The starting design was a 64-residue minibinder with two helices, set against a DUF222 domain-containing protein from a Streptosporangiales bacterium.

Target sequence, possibly one domain of the protein: MRKPRHDQRQDWDYDELVAELRAWAAGDYGIEAAVDLLAAHGHWLARRDFRDACLHATAEHLVTDFDLPQVWLGFDTAAAIADHGRVPASGSELQMLAVAVELAGYSTSRPLGDLLRGLDDANTGHVLDAIAHAAGRRVVVSP

Starting design: GWTRAQGKVIRERLPELTSVALDYDDVAFENRHGPHHDPERERELKAELEALKAAFKEALDRNA

Co-folded model of the target and the binder:
């Protein structure tokens, strides 16, 4: 009867999705850090169930009329997933999602120490990079 | 590219703007192809959508 507006976006190329989310995040260090963290982790943005729940397609004529990003991420829904774990995910996967949610300005029910405890070296590195970005620490290129 | 202030406007306004646009598109589709027709609702949503787009454009311009 009716075609879903964003059904094809669920199957988006990963790098294209990340680029669109970065365009949406641009100008907010915390949201940029959250998107970068999720992208570097490589788990949540690749999941169809996460995309279905948390990605929202901008209506096509708004994209055309205003040159808007094609997608945006509902961090409120992502926060609920991180807190309640109602999807099949490991503890470290939920921790990485929770850190991203916190960087974006949303709250989880867990203290910071619990979010960071037990992460492997690669994920710890991603988190430290994201924290630095959220704090406004970027490479300054001298003339 | 968008300035930092314009980016904030986009992130703040995009959810409602998209919601109303999709509601309008759904009603317009039903009016043309579905069994239940509500042209008054379509006109109301179109008017609301145009008002939101105008306010959004004004906010973007103010923060250029």

Every structure and effect described here was computed, not measured. The binder's first helix supplied most of the interface. Its Arg4 and Arg11 hydrogen-bonded to the target backbone from Trp24 to Gly27, where a helix gives way to a loop. Binder Ile10 rested on target Leu68 and Pro69, Leu14 and Pro15 on target Trp72, and Leu17 and Ala21 on target Leu62. From the second helix, Lys53 formed a salt bridge with target Asp65, and Phe56 lay against target Phe66 and Leu68.

The first mutant, D26E, lengthened a first-helix aspartate that grazed target Arg2. It was about as good a predicted binder as the starting design, which remained the current lead. The glutamate kept the charge and still only brushed that arginine.

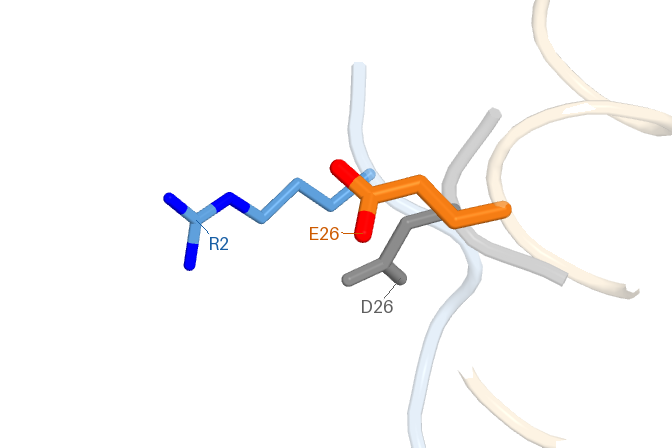
D26E is shown with the old side chain in gray, the new one in orange and target Arg2 in blue. Dashes in these pictures mark polar contacts in a single prediction; the description keeps to bonds found in a majority of the models.

I10V trimmed the first-helix isoleucine resting on target Leu68 and Pro69. Predicted binding hardly changed, and the mutation was not kept. Valine held only Leu68, while binder Trp2 lost target Asp67 and binder Phe29 lost target Met1, suggesting that the lost contacts contributed little.

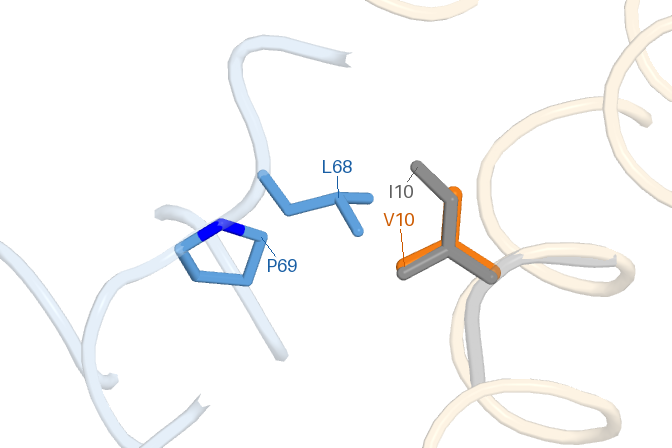
I10V is shown beside target Leu68 and Pro69.

In R11W, tryptophan replaced the arginine that lay against target Trp24 and hydrogen-bonded to the backbone of Trp24, Ala25 and Ala26. The mutant was a poorer predicted binder. It could not be placed reliably, but a rigid indole probably cannot reproduce the bonds that arginine donates at a helix end.

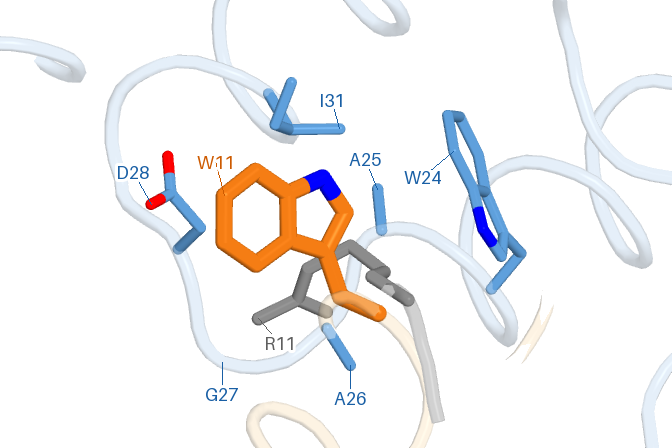
R11W appears with target Trp24 to Asp28 and Ile31.

The next mutant combined W2Y, at a loop residue touching target Phe66 and Asp67, with F29D, at a first-helix residue touching target Met1 and Arg2. This was a better predicted binder and became the current lead. Binder Tyr2 hydrogen-bonded to the backbone of target Phe66, whereas Asp29 had no lasting partner. The new bond may have helped, although neither mutation was tested alone.

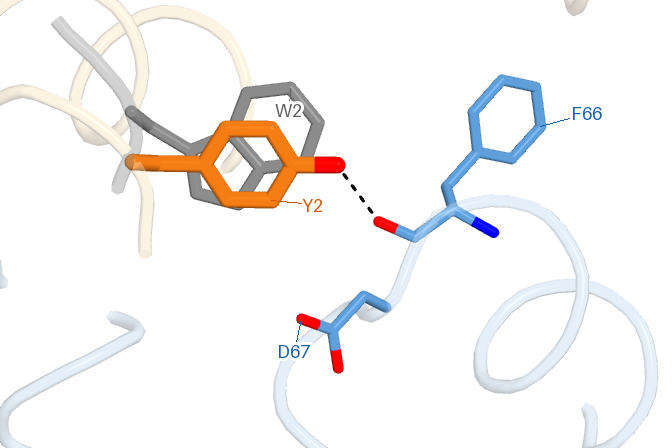
W2Y is shown beside target Phe66 and Asp67.

R13M altered a first-helix arginine that made no consistent contact with the target. The result was neither a better nor a poorer predicted binder, and arginine stayed. Methionine also found no partner, which probably explains the indifference.

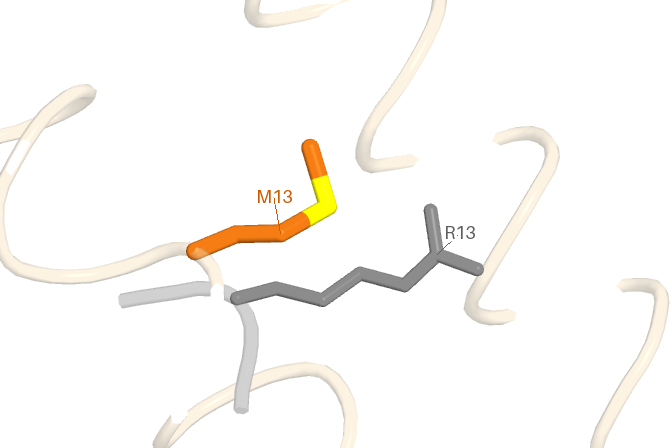
R13M is shown with no target residue near enough to draw.

L17Y put an aromatic ring in place of the first-helix leucine seated on target Leu62. A far poorer predicted binder resulted, with no dependable placement on the target. Tyrosine may have been too large for this space, though there were no contacts to confirm it.

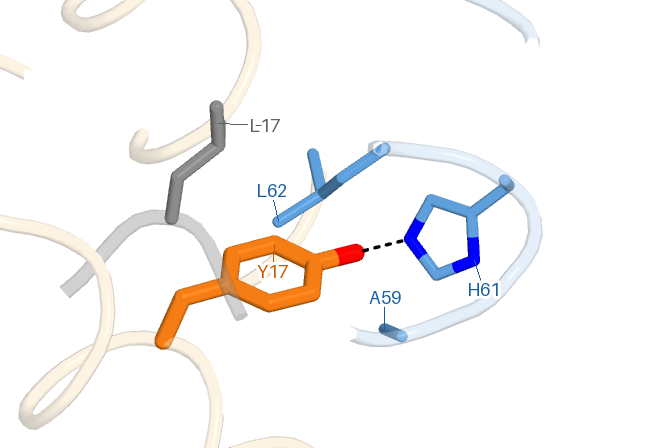
L17Y appears with target Ala59, His61 and Leu62.

L14W and K53V were made together, changing the leucine on target Trp72 and the second-helix lysine that paired with target Asp65 and leaned on Phe66. This mutant was a far poorer predicted binder than the current lead. Its position on the target was uncertain. Crowding by tryptophan and loss of the salt bridge were both plausible causes and could not be separated.

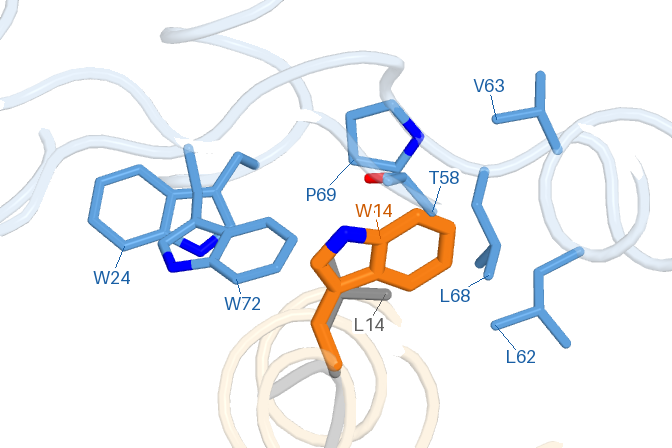
L14W, laid onto the earlier design's pose, is shown among target residues including Trp24, Leu62 and Trp72.

K8E reversed the charge of a first-helix lysine that skimmed target Ala26. As a predicted binder it was on a par with the current lead, which was retained. Glutamate made no persistent contact, so charge seemed unimportant at this edge.

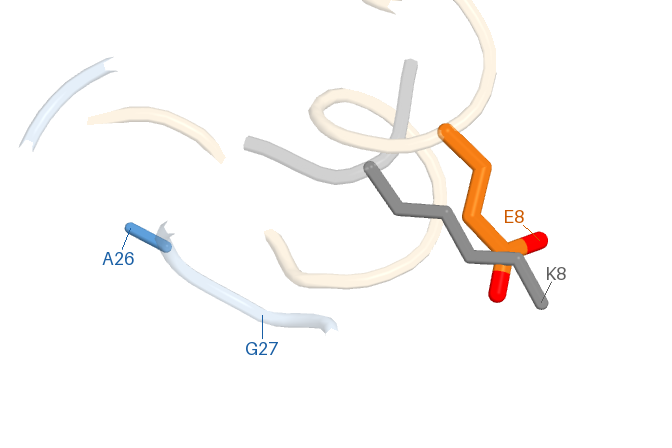
K8E is shown near target Ala26 and Gly27.

Y2R replaced the loop tyrosine bonded to the backbone of target Phe66, and the accompanying L22A shortened a first-helix leucine lying on target Ala59. Together they gave a poorer predicted binder. The new arginine bonded to the backbone of target Phe66 and Asp67, while alanine lost Ala59. Added hydrogen bonding apparently did not make up for losing the ring, the leucine or both.

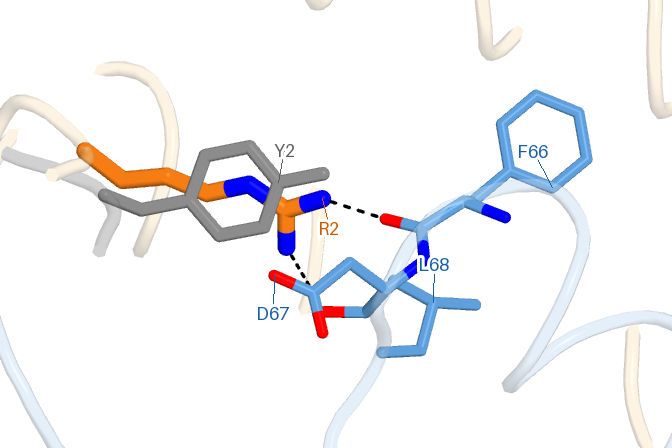
Y2R appears with target Phe66, Asp67 and Leu68.

R4K changed a first-helix arginine that, in the current lead, touched target Gly27 and Tyr29, formed a salt bridge with Glu32 and sat near the like-charged Arg138. The mutant was a comparable predicted binder and was set aside. Lysine kept only the Gly27 contact, so losing an attraction and a repulsion may have roughly balanced out.

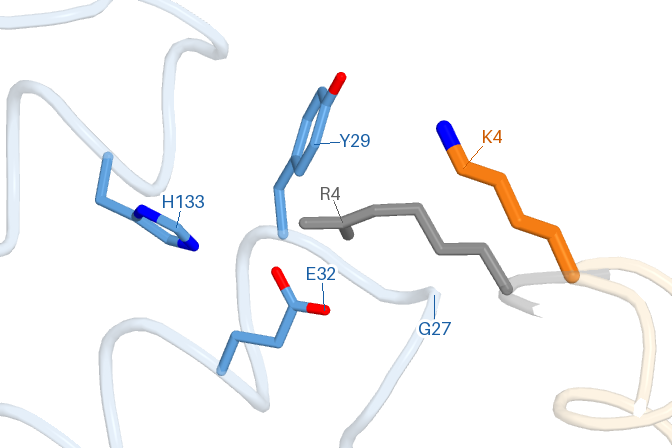
R4K is shown with target Gly27, Tyr29, Glu32 and His133.

On the second helix, L49Y enlarged a leucine that just reached target His61. Predicted binding stayed about level, and leucine was retained. Tyrosine hydrogen-bonded to His61 and pressed against both it and target Leu62, while binder Lys57 met target Phe66. However, binder Lys53 lost its salt bridge to target Asp65, perhaps cancelling these gains.

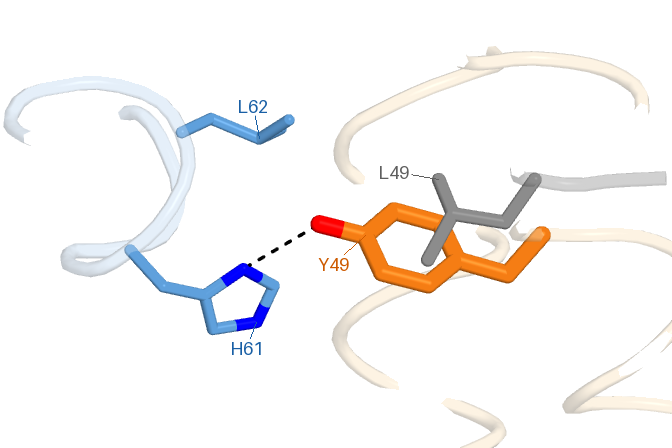
L49Y is shown beside target His61 and Leu62.

G7R added a long side chain at a first-helix glycine in marginal contact with target Ala26. It made a better predicted binder and was carried forward with W2Y and F29D. Arg7 lay along Ala26 and hydrogen-bonded to its backbone, a likely benefit because free carbonyls near the end of a helix suit a positively charged donor. Elsewhere, binder Leu14 gained target Thr58 and Pro69, while Arg4 lost target Tyr29 and Leu17 drew back from target Leu62.

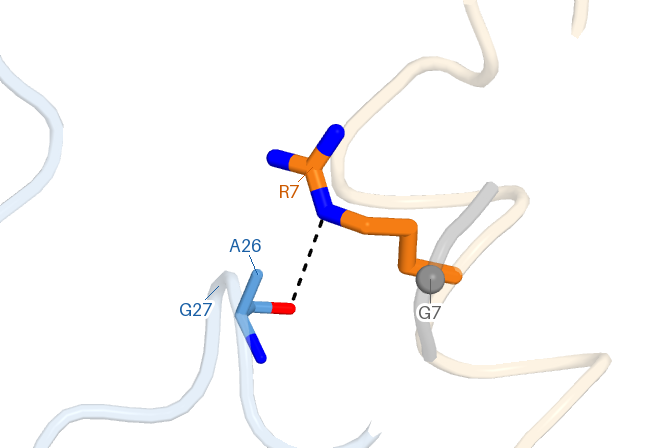
G7R appears with target Ala26 and Gly27.

R7Y and R11T then replaced both arginines bonded to the backbone of target Ala26; Arg7 also lay along that residue, and Arg11 against target Trp24 and Asp28. Compared with the new lead, this was a far poorer predicted binder. Tyr7 merely grazed Ala26, Thr11 had no stable contact, and binder Arg4 left target Gly27. Fresh contacts with target Leu62, Phe66 and Leu68 apparently could not replace the grip on this backbone, although each mutation's share was unknown.

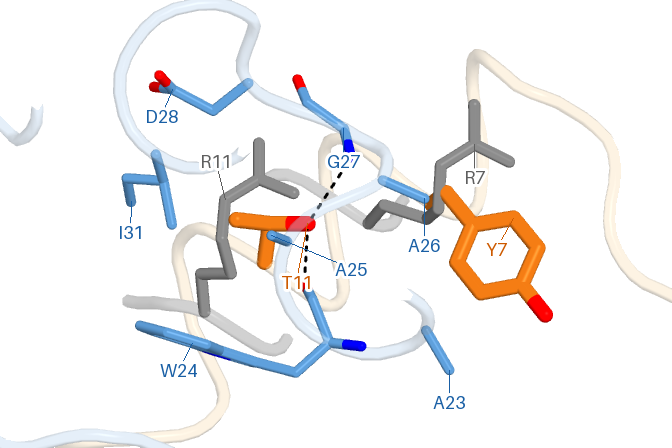
R7Y and R11T are shown with target Ala23 to Asp28 and Ile31.

L17Q introduced a polar amide where leucine now only brushed target Leu62. The mutant was a poorer predicted binder. Glutamine touched Leu62 just as lightly, but binder Leu14, Leu22 and Asp25 lost target Pro69, Ala59 and His61, respectively, despite new hydrogen bonds elsewhere to target Trp24 and Trp72. Taken with L17Y, this suggested that a medium-sized nonpolar residue here helps seat the helix.

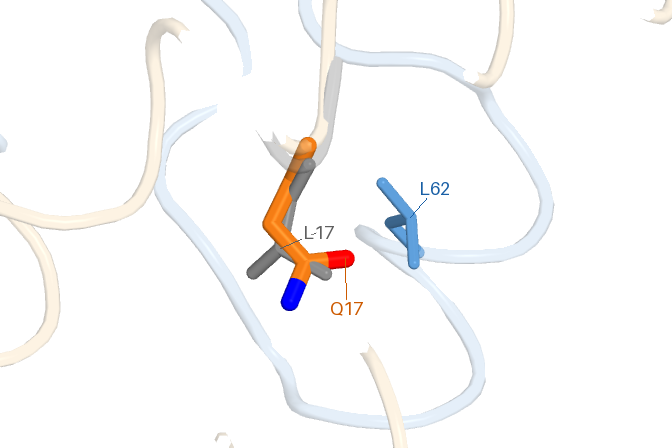
L17Q is shown beside target Leu62.

L22I moved the branch point of the binder side chain resting on target Ala59. This yielded an essentially equivalent predicted binder, and the current lead stood. Isoleucine lost Ala59 and binder Leu14 lost target Thr58, while Arg11 regained a bond to the backbone of target Trp24. The Ala59 contact therefore seemed dispensable in this setting.

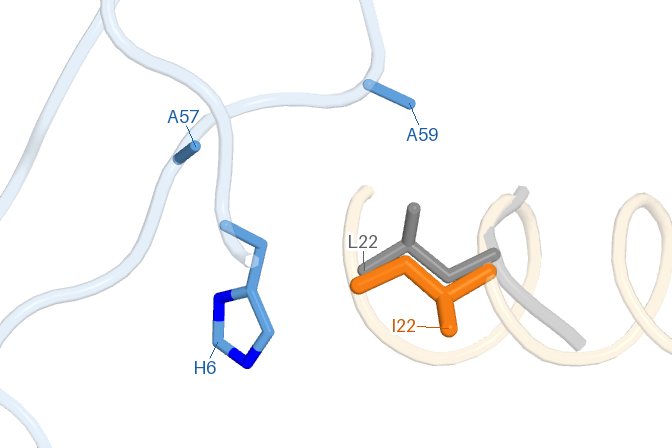
L22I appears with target His6, Ala57 and Ala59.

R11Q substituted a shorter, neutral residue for the arginine that touched target Trp24 and Asp28 and bonded to the Ala26 backbone. The outcome was a poorer predicted binder. The binder shifted, with Gln11 lying against target Trp72 and Asp76 and hydrogen-bonding to Asp76 and Tyr106. Binder Tyr2 and Arg4 found new partners, but packing on target Ala26, Gly27 and Pro69 was lost, suggesting that Arg11 helped fix the binder's position.

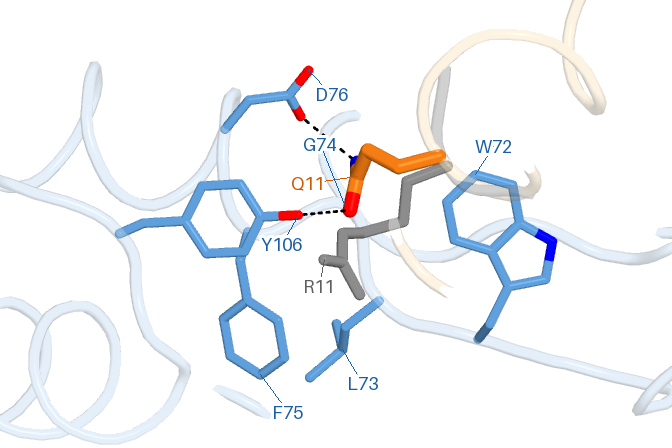
R11Q, with the old binder laid onto the new pose, is shown with target Trp72 to Asp76 and Tyr106.

T18N changed a first-helix threonine that loosely bordered target Ala57, Thr58, Ala59, Leu62 and Trp72. The mutant was a far better predicted binder and became the current lead. Asn18 hydrogen-bonded to the backbone of Ala57 and Ala59 and settled against Thr58. An amide can both donate and accept hydrogen bonds, which probably suited the backbone where this target strand runs into a loop. Binder Arg11 also regained its bond to target Trp24 and Leu17 its seat on target Leu62, while Leu14 lost target Thr58 and Pro69, and Lys53 lost target Leu62.

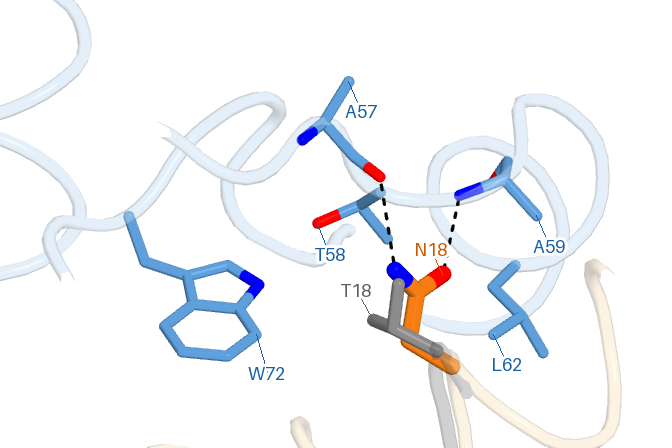
T18N is shown with target Ala57, Thr58, Ala59, Leu62 and Trp72.

R11S cut back the arginine that now rested on target Trp24 and bonded to the backbone of Trp24 and Ala26. It produced a poorer predicted binder. Serine only skimmed target Tyr106, and binder Arg4, Arg7 and Ile10 lost interactions with target Gly27, Ala26 and Pro69, respectively. Like the other replacements at this position, it lacked the combination of reach and positive charge that the site seemed to require.

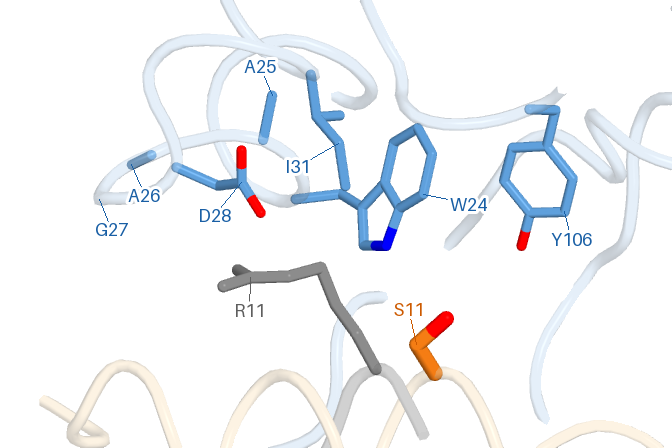
R11S appears with target Trp24 to Asp28, Ile31 and Tyr106.

The best design overall carried W2Y, G7R, T18N and F29D. It was a far better predicted binder than the starting design, and its interface was modelled with confidence.

Final design: GYTRAQRKVIRERLPELNSVALDYDDVADENRHGPHHDPERERELKAELEALKAAFKEALDRNA

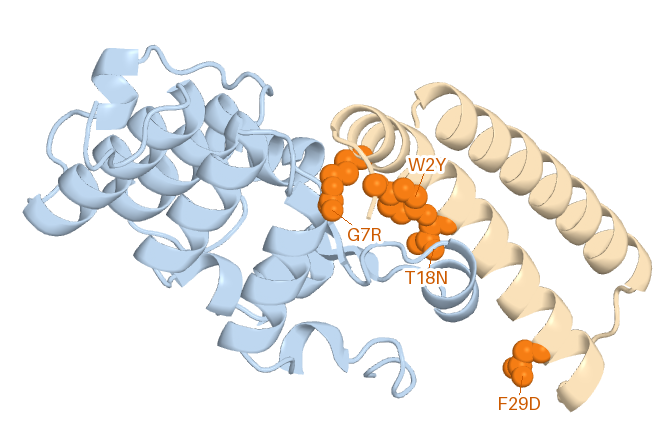
The final complex is shown with the target in pale blue, the binder in pale orange and the side chains that differ from the start as orange spheres.

The predictions favored a binder that hydrogen-bonds to the target's backbone: asparagine at position 18 for target Ala57 and Ala59, and arginines at 7 and 11 around target Trp24 to Ala26, although Arg7 kept only its packing in the final model. Position 4, beside target Gly27, accepted arginine or lysine. Tyrosine at 2 reached the backbone of target Phe66, but its benefit was seen only together with F29D. Between these polar anchors, the favored design kept nonpolar residues at 10, 14, 15, 17, 21 and 56 over target Leu62, Phe66, Leu68, Pro69 and Trp72, with binder Lys53 opposite target Asp65. The predictions disfavored every tested replacement of Arg11, a bulky or polar residue at 17, and the pairs L14W with K53V and Y2R with L22A, while the mutations tried at peripheral positions 8, 13, 26 and 49 offered no clear gain.